The target is a bacterial ferric uptake regulation protein: MNKDNIIKVLEKSGLHASHHRLKILEFLNDNRVHPSADDIYKNLLTEIPTLSKTTVYNTLKVFLDKKIVSMVTTEDDEIRYDYSEEPHLHFRCKKCGVLYDIFHECDTLKQQEIEGHLITEHYLYFRGICSICRKTKEKE

The starting binder is a nanobody, numbered sequentially along its chain: QVQLVESGGGLVQAGGSLRLSCAASGFVVRLFDMYWYRQAPGKEREWVAAIYPRTDRTEYADSVKGRFTISRDNAKNTVYLQMNSLKPEDTAVYYCYVYNRGHYWGQGTQVTVSA

Here is the predicted structure of the unmutated complex.
């Protein structure tokens, strides 16, 4: 995704395309490893020397509220972020540790009500052995 | 715009050494699992080595353990494979690999180890 498209996403969401907003979203687009706020901060500090952790956190919170980014739930305590408007699932390989994006629809996740509860957000996380590790000789 | 470019392959005698480089662009190498794979003629591509994010924790296939060392230079956004004590069975095209919302492979670099 180029810089013009990122500007359009911000403007469509009613956000001014400030320098830090552009850089944070660009970073998330280029680095699809579900980075934490700290990952974003540490890697952008060299380009924006006055950047604070508070600015990164508040920017991500606005992006979450506008649904520009989503929260990724894993077994870790640290909140991770993903730039994607397409629904997708997450899969962690237990052998290599890679966190994959799976673009598969799950019928249960389409339900807006379950047992009388209104579902507004859902997080689904899988663990297993990825296709590459299943074909590769097991390390010992 | 993810791009991986391997270099450093060549012809070397058994017992010799080579250092492969994988120059990466379009993402921050330090944040990713980075891998080396290899493929000998007529064989399936096989995993060789991995280096994991943020720390320099590494893992190796049994066939290369103790002889090969994976490393990275975050300032150059580059991953290396130091190959020592090379054997004829190490002859293969060596590939750098990353998963970044998709599978990305370099073009490969040929390593040929003569008896």
């Amino acid at each position: 995704m180029n810089k013009d498209n990122i500007i359009k996403v911000l403007e469509k969401s009613g956000l001014h395309a400030s320098h830090h907003r552009l850089k944070i979203l660009e970073f998330l687009n280029d680095n699809r490893v579900h980075p934490s706020a700290d990952d974003i901060y540490k890697n952008l500090l060299t380009e924006i020397p006055t950047l604070s952790k508070t600015t990164v956190y508040n920017t991500l919170k606005v992006f979450l509220d506008k649904k520009i980014v989503s929260m990724v739930t894993t077994e870790d305590d640290e909140i991770r972020y993903d730039y994607s408007e397409e629904p997708h699932l997450h899969f962690r390989c237990k052998k290599c540790g890679v966190l994959y994006d799976i673009f598969h629809e799950c019928d249960t996740l389409k339900q807006q009500e379950i047992e009388g509860h209104l579902i507004t957000e859902h997080y689904l996380y899988f663990r297993g052995i990825c296709s590459i590790c299943r074909k590769t000789k097991e390390k010992e | 715009q993810v791009q991986l470019v391997e270099s450093g392959g060549g012809l070397v005698q058994a017992g010799g050494s080579l250092r492969l480089s994988c120059a990466a662009s379009g993402f921050v190498v330090r944040l990713f699992d980075m891998y080396w794979y290899r493929q000998a003629p007529g064989k399936e591509r096989e995993w060789v080595a991995a280096i994991y994010p943020r720390t320099d924790r590494t893992e190796y296939a049994d066939s290369v353990k103790g002889r090969f060392t994976i490393s990275r230079d975050n300032a150059k956004n580059t991953v290396y494979l130091q190959m020592n004590s090379l054997k004829p069975e190490d002859t293969a095209v060596y590939y750098c690999y990353v998963y970044n919302r998709g599978h990305y492979w370099g073009q490969g670099t040929q390593v040929t180890v003569s008896a």

All structures and binding outcomes described here are computed predictions, not measurements.

The CDR1 mutant L31I/F32H ranks higher than the starting design. The binder's Leu31 lies against target Phe27, Asn31 and Asn43; Ile31 gives up Asn43 but adds Val33, Pro35 and Asp39, suggesting that its branched shape suits this partly hydrophobic patch. His32 keeps the contacts of Phe32 with target Asn31 and Val33. Elsewhere, binder Arg101 gains a salt bridge to target Glu85, while binder Glu59 loses one to Lys139. Both swaps are kept, and this mutant becomes the current lead.

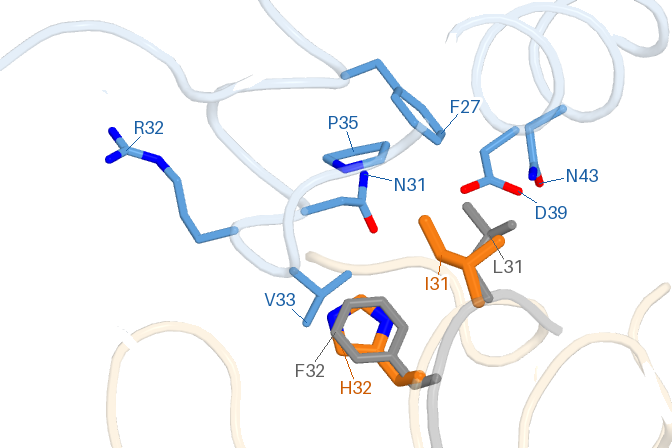
L31I/F32H near target Phe27, Asn31, Val33 and Pro35, with old side chains gray, new ones orange and target residues blue. The close-ups each come from a single predicted structure, whose polar contacts are dashed; the description keeps to bonds found in a majority of the models.

R54E/Y99F is predicted to bind far worse than the current lead, and no reliable complex emerges. In CDR2, Arg54 pairs with target Asp39, although it also sits near the like-charged Arg80. In CDR3, Tyr99 rests on target Tyr100 and hydrogen-bonds to the backbone of Asp101. Glutamate might repel Asp39, and phenylalanine lacks the tyrosine hydroxyl, but neither effect is isolated.

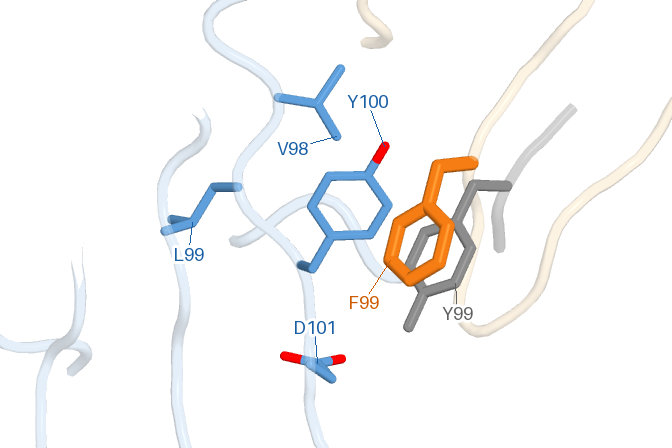
Y99F beside target Val98, Tyr100 and Asp101.

For Y35L/R101K, the predicted effect is strongly negative. Leu35 in CDR1 sits against target Cys96 and Val98, which Tyr35 only grazes. In CDR3, however, Lys101 loses the salt bridges of Arg101 to target Asp82, Glu85 and Asp101, and its contact with Phe103, while staying near the positive Arg32. Arginine's broad guanidinium group probably spans this acidic cluster better than a lysine amine. Contacts gained elsewhere do not rescue the mutant.

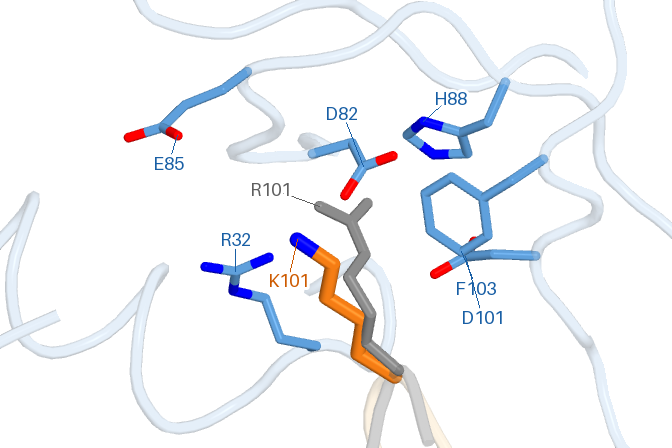
R101K among target Arg32, Asp82, Glu85, Asp101 and Phe103.

Y52N/Y99L ranks about level with the current lead, which stays in place. Asn52 in CDR2, like Tyr52, hardly reaches target Cys96. Leu99 still covers target Tyr100 but lacks the hydrogen bond to the Asp101 backbone, and binder Arg101 loses its bridge to Glu85. These bonds appear dispensable here, so the missing hydroxyl alone is an unlikely explanation for R54E/Y99F.

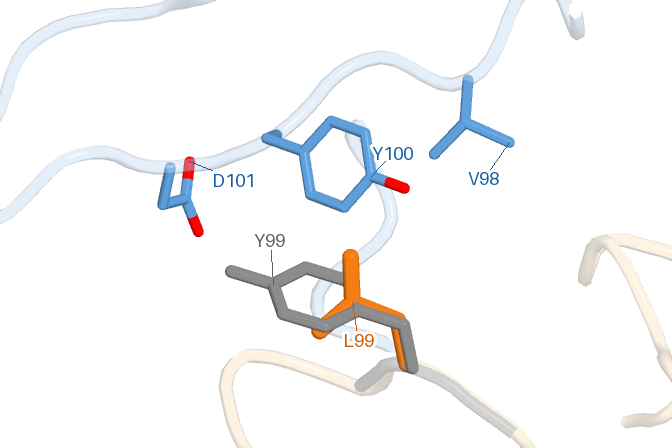
Y99L next to target Val98, Tyr100 and Asp101.

F27Q/V28N comes out far behind in the prediction, without a dependable binding mode. The binder's Phe27 only brushes target Asp30 and Asn31, whereas Val28 lies on Asn31 and forms a backbone hydrogen bond to it. Replacing both hydrophobic side chains with amides may unsettle CDR1, though the contacts cannot show which swap matters.

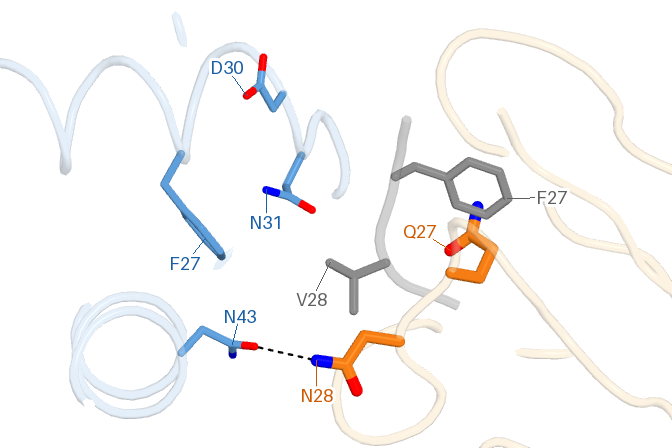
F27Q/V28N near target Phe27, Asp30, Asn31 and Asn43.

G26Y/N100E is expected to hurt severely, and its placement on the target is uncertain. Gly26 in CDR1 makes only a glancing contact with target Asp30, while Asn100 in CDR3 hydrogen-bonds to the backbone of Asp30 and Arg32. Glutamate is longer and cannot donate hydrogen bonds as the asparagine amide does, which is a plausible cause. The bulk of Tyr26 may also contribute.

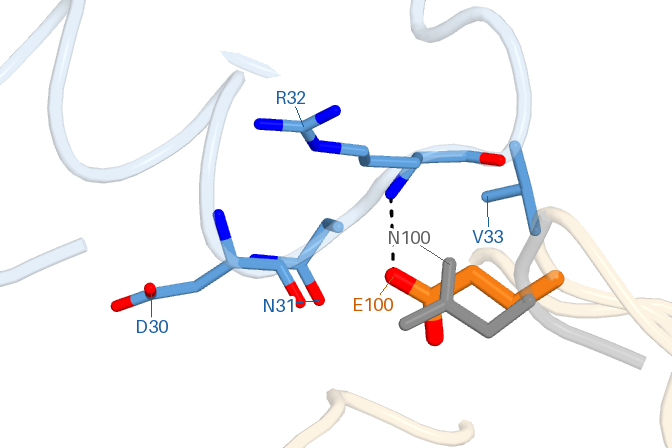
N100E beside target Asp30, Asn31 and Arg32.

D33G/Y35F leaves the ranking essentially unchanged and is not carried forward. In CDR1, Gly33 gives up the contact of Asp33 with target Val98, while Phe35 settles onto Cys96 and Val98 more fully than Tyr35. Binder Tyr52 also gains a hydrogen bond to the backbone of target Lys95, and Arg54 adds packing against Asp39. The gains and the loss may cancel.

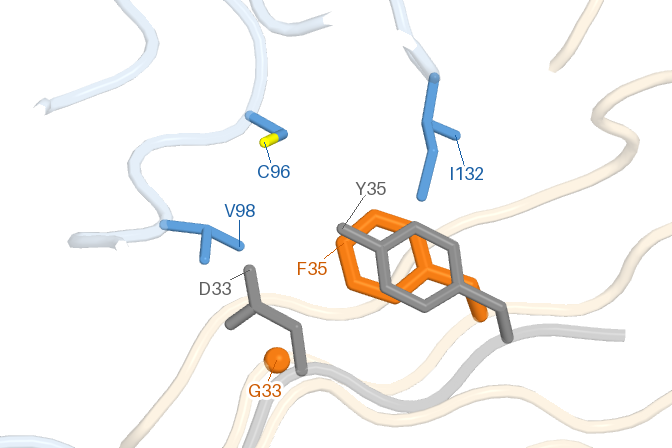
D33G/Y35F with target Cys96, Val98 and Ile132.

G26P/D33H comes out ahead in the prediction. Pro26 rests on target Asp30, which glycine scarcely reaches, and its ring may stiffen the start of CDR1. His33 keeps the contact of Asp33 with target Val98, adds packing on Cys96 and hydrogen-bonds to the Cys96 backbone. An imidazole that can both pack and donate a hydrogen bond plausibly suits this site better than a carboxylate. The swaps share the credit, and both enter the current lead.

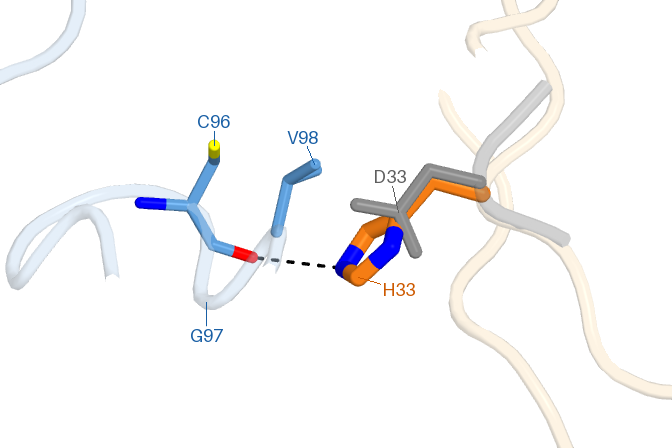
D33H against target Cys96, Gly97 and Val98.

P26V/Y35F ranks far lower than this updated lead. Val26 touches target Asp30 just as Pro26 does, and Phe35 this time makes no stable contact, where Tyr35 grazes Cys96 and Val98. These small differences do not account for so large a drop. Loss of proline's backbone constraint is one possibility.

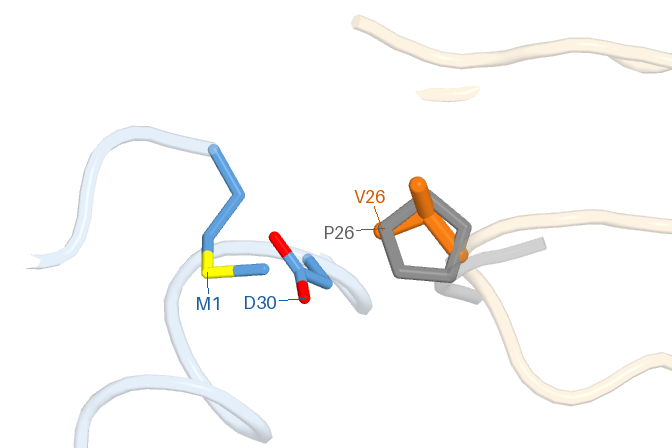
P26V near target Met1 and Asp30, with the old binder superimposed on the new pose.

The predicted effect of V28T/H32Y is negative. Thr28 keeps the backbone hydrogen bond to target Asn31 but trades valine's packing there for a hydrogen bond to Asn43. Tyr32 retains the contacts of His32 with Asn31 and Val33 and adds a bond to the backbone of target Arg32. Meanwhile, binder Asn100 loses its bond to the Asp30 backbone and its packing on Arg32. The larger ring may crowd Asn100, offsetting the new bonds.

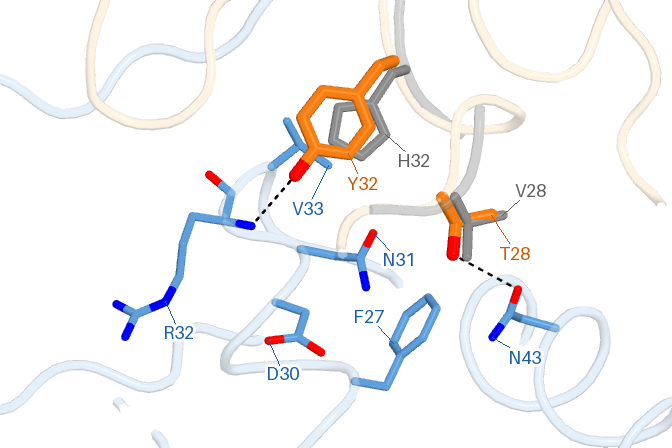
V28T/H32Y near target Asn31, Arg32, Val33 and Asn43.

H32M/N100E is predicted to bind much worse, with no credible docked arrangement. It replaces both the ring that lies on target Asn31 and Val33 and the amide that bonds to the backbone of Asp30 and Arg32. Both mutants carrying Glu100 thus fare badly, which casts suspicion on that swap, although Met32 is not tested separately.

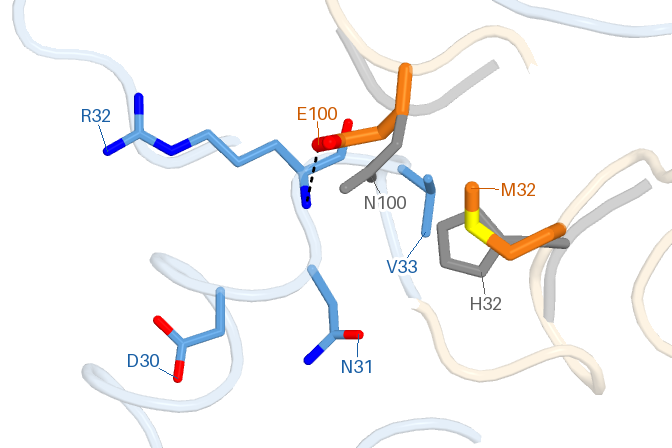
H32M/N100E beside target Asp30, Asn31, Arg32 and Val33.

With V28T/R54G, the prediction shows no clear change, and the current lead stands. Thr28 again exchanges packing on target Asn31 for a hydrogen bond to Asn43. Gly54 loses the salt bridge to Asp39 but also removes a positive charge near target Arg80, and binder Ile31 slips off Pro35. Arg54 therefore seems dispensable, perhaps because its attraction and repulsion roughly balance. The result also points toward Tyr32 as the likelier liability in V28T/H32Y.

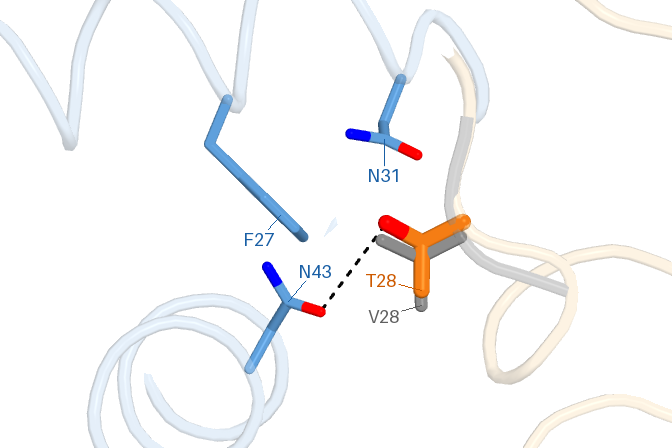
V28T with target Phe27, Asn31 and Asn43.

Y52R/R101K ranks lower than the current lead. Tyr52 by now lies against target Cys96, whereas Arg52 finds no lasting partner. Lys101 keeps the packing on target Arg32 and Phe103 but loses the salt bridges to Asp82 and Asp101 and a hydrogen bond to His88. Binder Tyr37 gains contact with Ile132, and Ile31 leaves Pro35. Lysine's repeated failure to engage the acidic cluster supports a specific need for arginine.

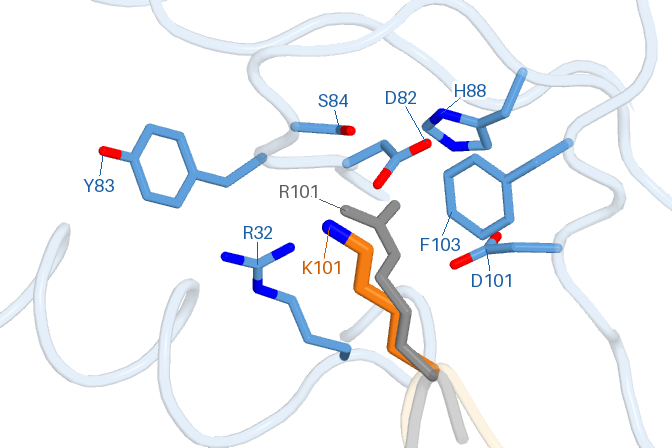
R101K among target Arg32, Asp82, His88, Asp101 and Phe103.

Y52G/N100V is expected to hurt substantially. Gly52 abandons target Cys96. Val100 still touches target Arg32, but its side chain cannot replace the hydrogen bonds of Asn100 to the Asp30 and Arg32 backbone. The neighboring binder Arg101 also loses its links to Asp82 and His88, though it gains packing on target Asp101. Since Asn52 is tolerated in an earlier mutant, the change at position 100 is the more probable cause.

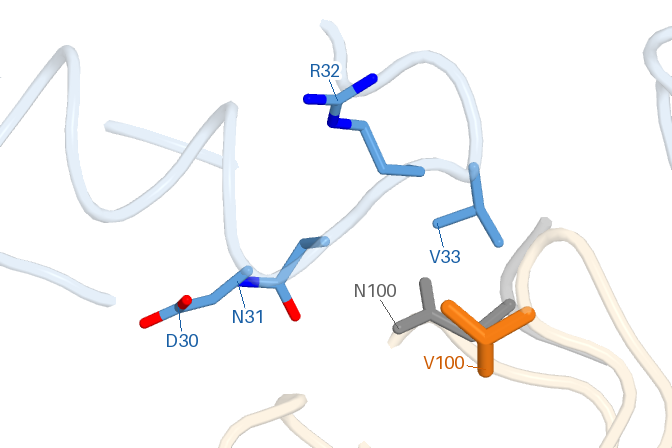
N100V beside target Asp30, Asn31 and Arg32.

P26L/V28Q falls behind in the prediction. Leu26 only skims target Asp30, on which Pro26 rests. Gln28 preserves the contacts of Val28 with Asn31 and extends to Asn43, and binder Arg30 gains a hydrogen bond to the Asp39 backbone. These additions bring no net benefit, which again is consistent with proline helping to shape CDR1.

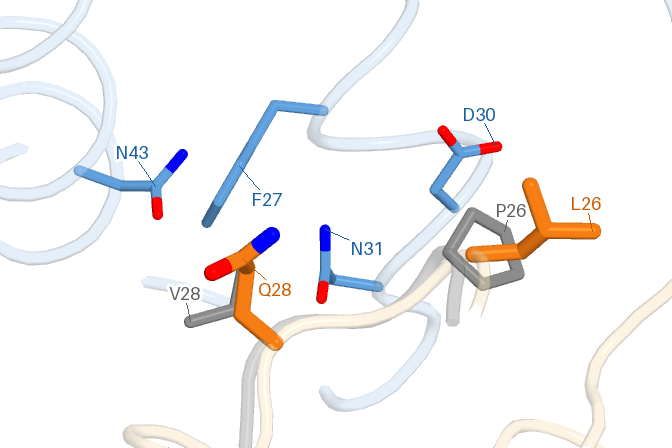
P26L/V28Q near target Asp30, Asn31 and Asn43.

R30S/Y35F is predicted to bind better, and both swaps are kept. In CDR1, Arg30 forms a salt bridge with target Asp39 but lies near the positive Lys42; Ser30 gives up both interactions and hydrogen-bonds to Asn43. Phe35 lies against Cys96 and Val98, which Tyr35 only grazes. Binder Tyr37, Arg54 and His103 gain packing on target Ile132, Asp39 and Tyr100, respectively. Relief of charge repulsion and closer hydrophobic contact may both contribute, but Phe35 also appears in a neutral and a much poorer mutant, so it is not beneficial in every setting.

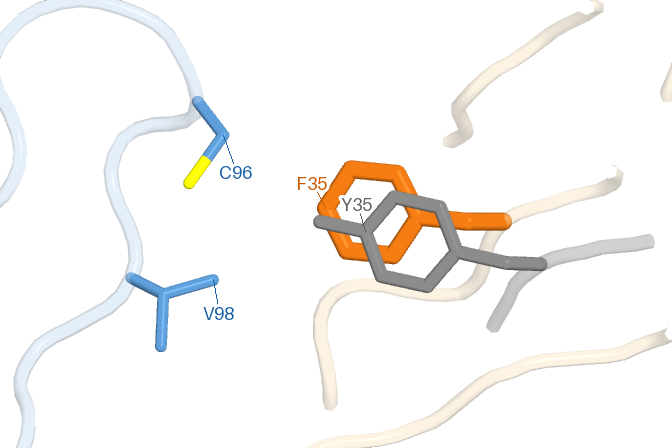
Y35F against target Cys96 and Val98.

The best design overall carries G26P/R30S/L31I/F32H/D33H/Y35F, all in CDR1. It ranks far higher than the start, and its interface is predicted with confidence.

Its sequence is: QVQLVESGGGLVQAGGSLRLSCAASPFVVSIHHMFWYRQAPGKEREWVAAIYPRTDRTEYADSVKGRFTISRDNAKNTVYLQMNSLKPEDTAVYYCYVYNRGHYWGQGTQVTVSA

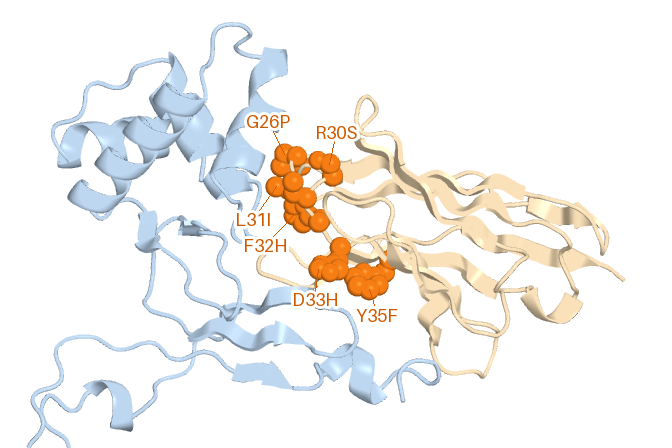
The whole final complex, with the target pale blue, the binder pale orange and side chains that differ from the start as orange spheres.

The predictions favor a binder that holds the target's Asp30–Val33 segment from both CDR1 and CDR3. In CDR1, this means proline at 26 against Asp30, valine or threonine at 28 with a backbone bond to Asn31, a branched hydrophobe at 31 across target Phe27, Val33 and Pro35, and histidine at 32. A small polar residue at 30 suits Asn43. In CDR3, the preference is for asparagine at 100, bonded to the target backbone, and arginine at 101, reaching Asp82, Glu85, His88 and Asp101.

Along the target's Cys96–Tyr100 stretch, the favored side chains are histidine at 33, phenylalanine at 35 when paired with Ser30, and a large packing residue such as tyrosine or leucine at 99. Binder Tyr37, Tyr97 and His103 cover target Ile132, though none is varied here. The predictions argue against glutamate or valine at 100, lysine at 101, glutamate at 54, bulkier or more flexible residues at 32, amides at both 27 and 28, and replacing Pro26. Because every swap is tested with a partner, these preferences remain inferences, and they are best supported where the same pattern recurs across mutants.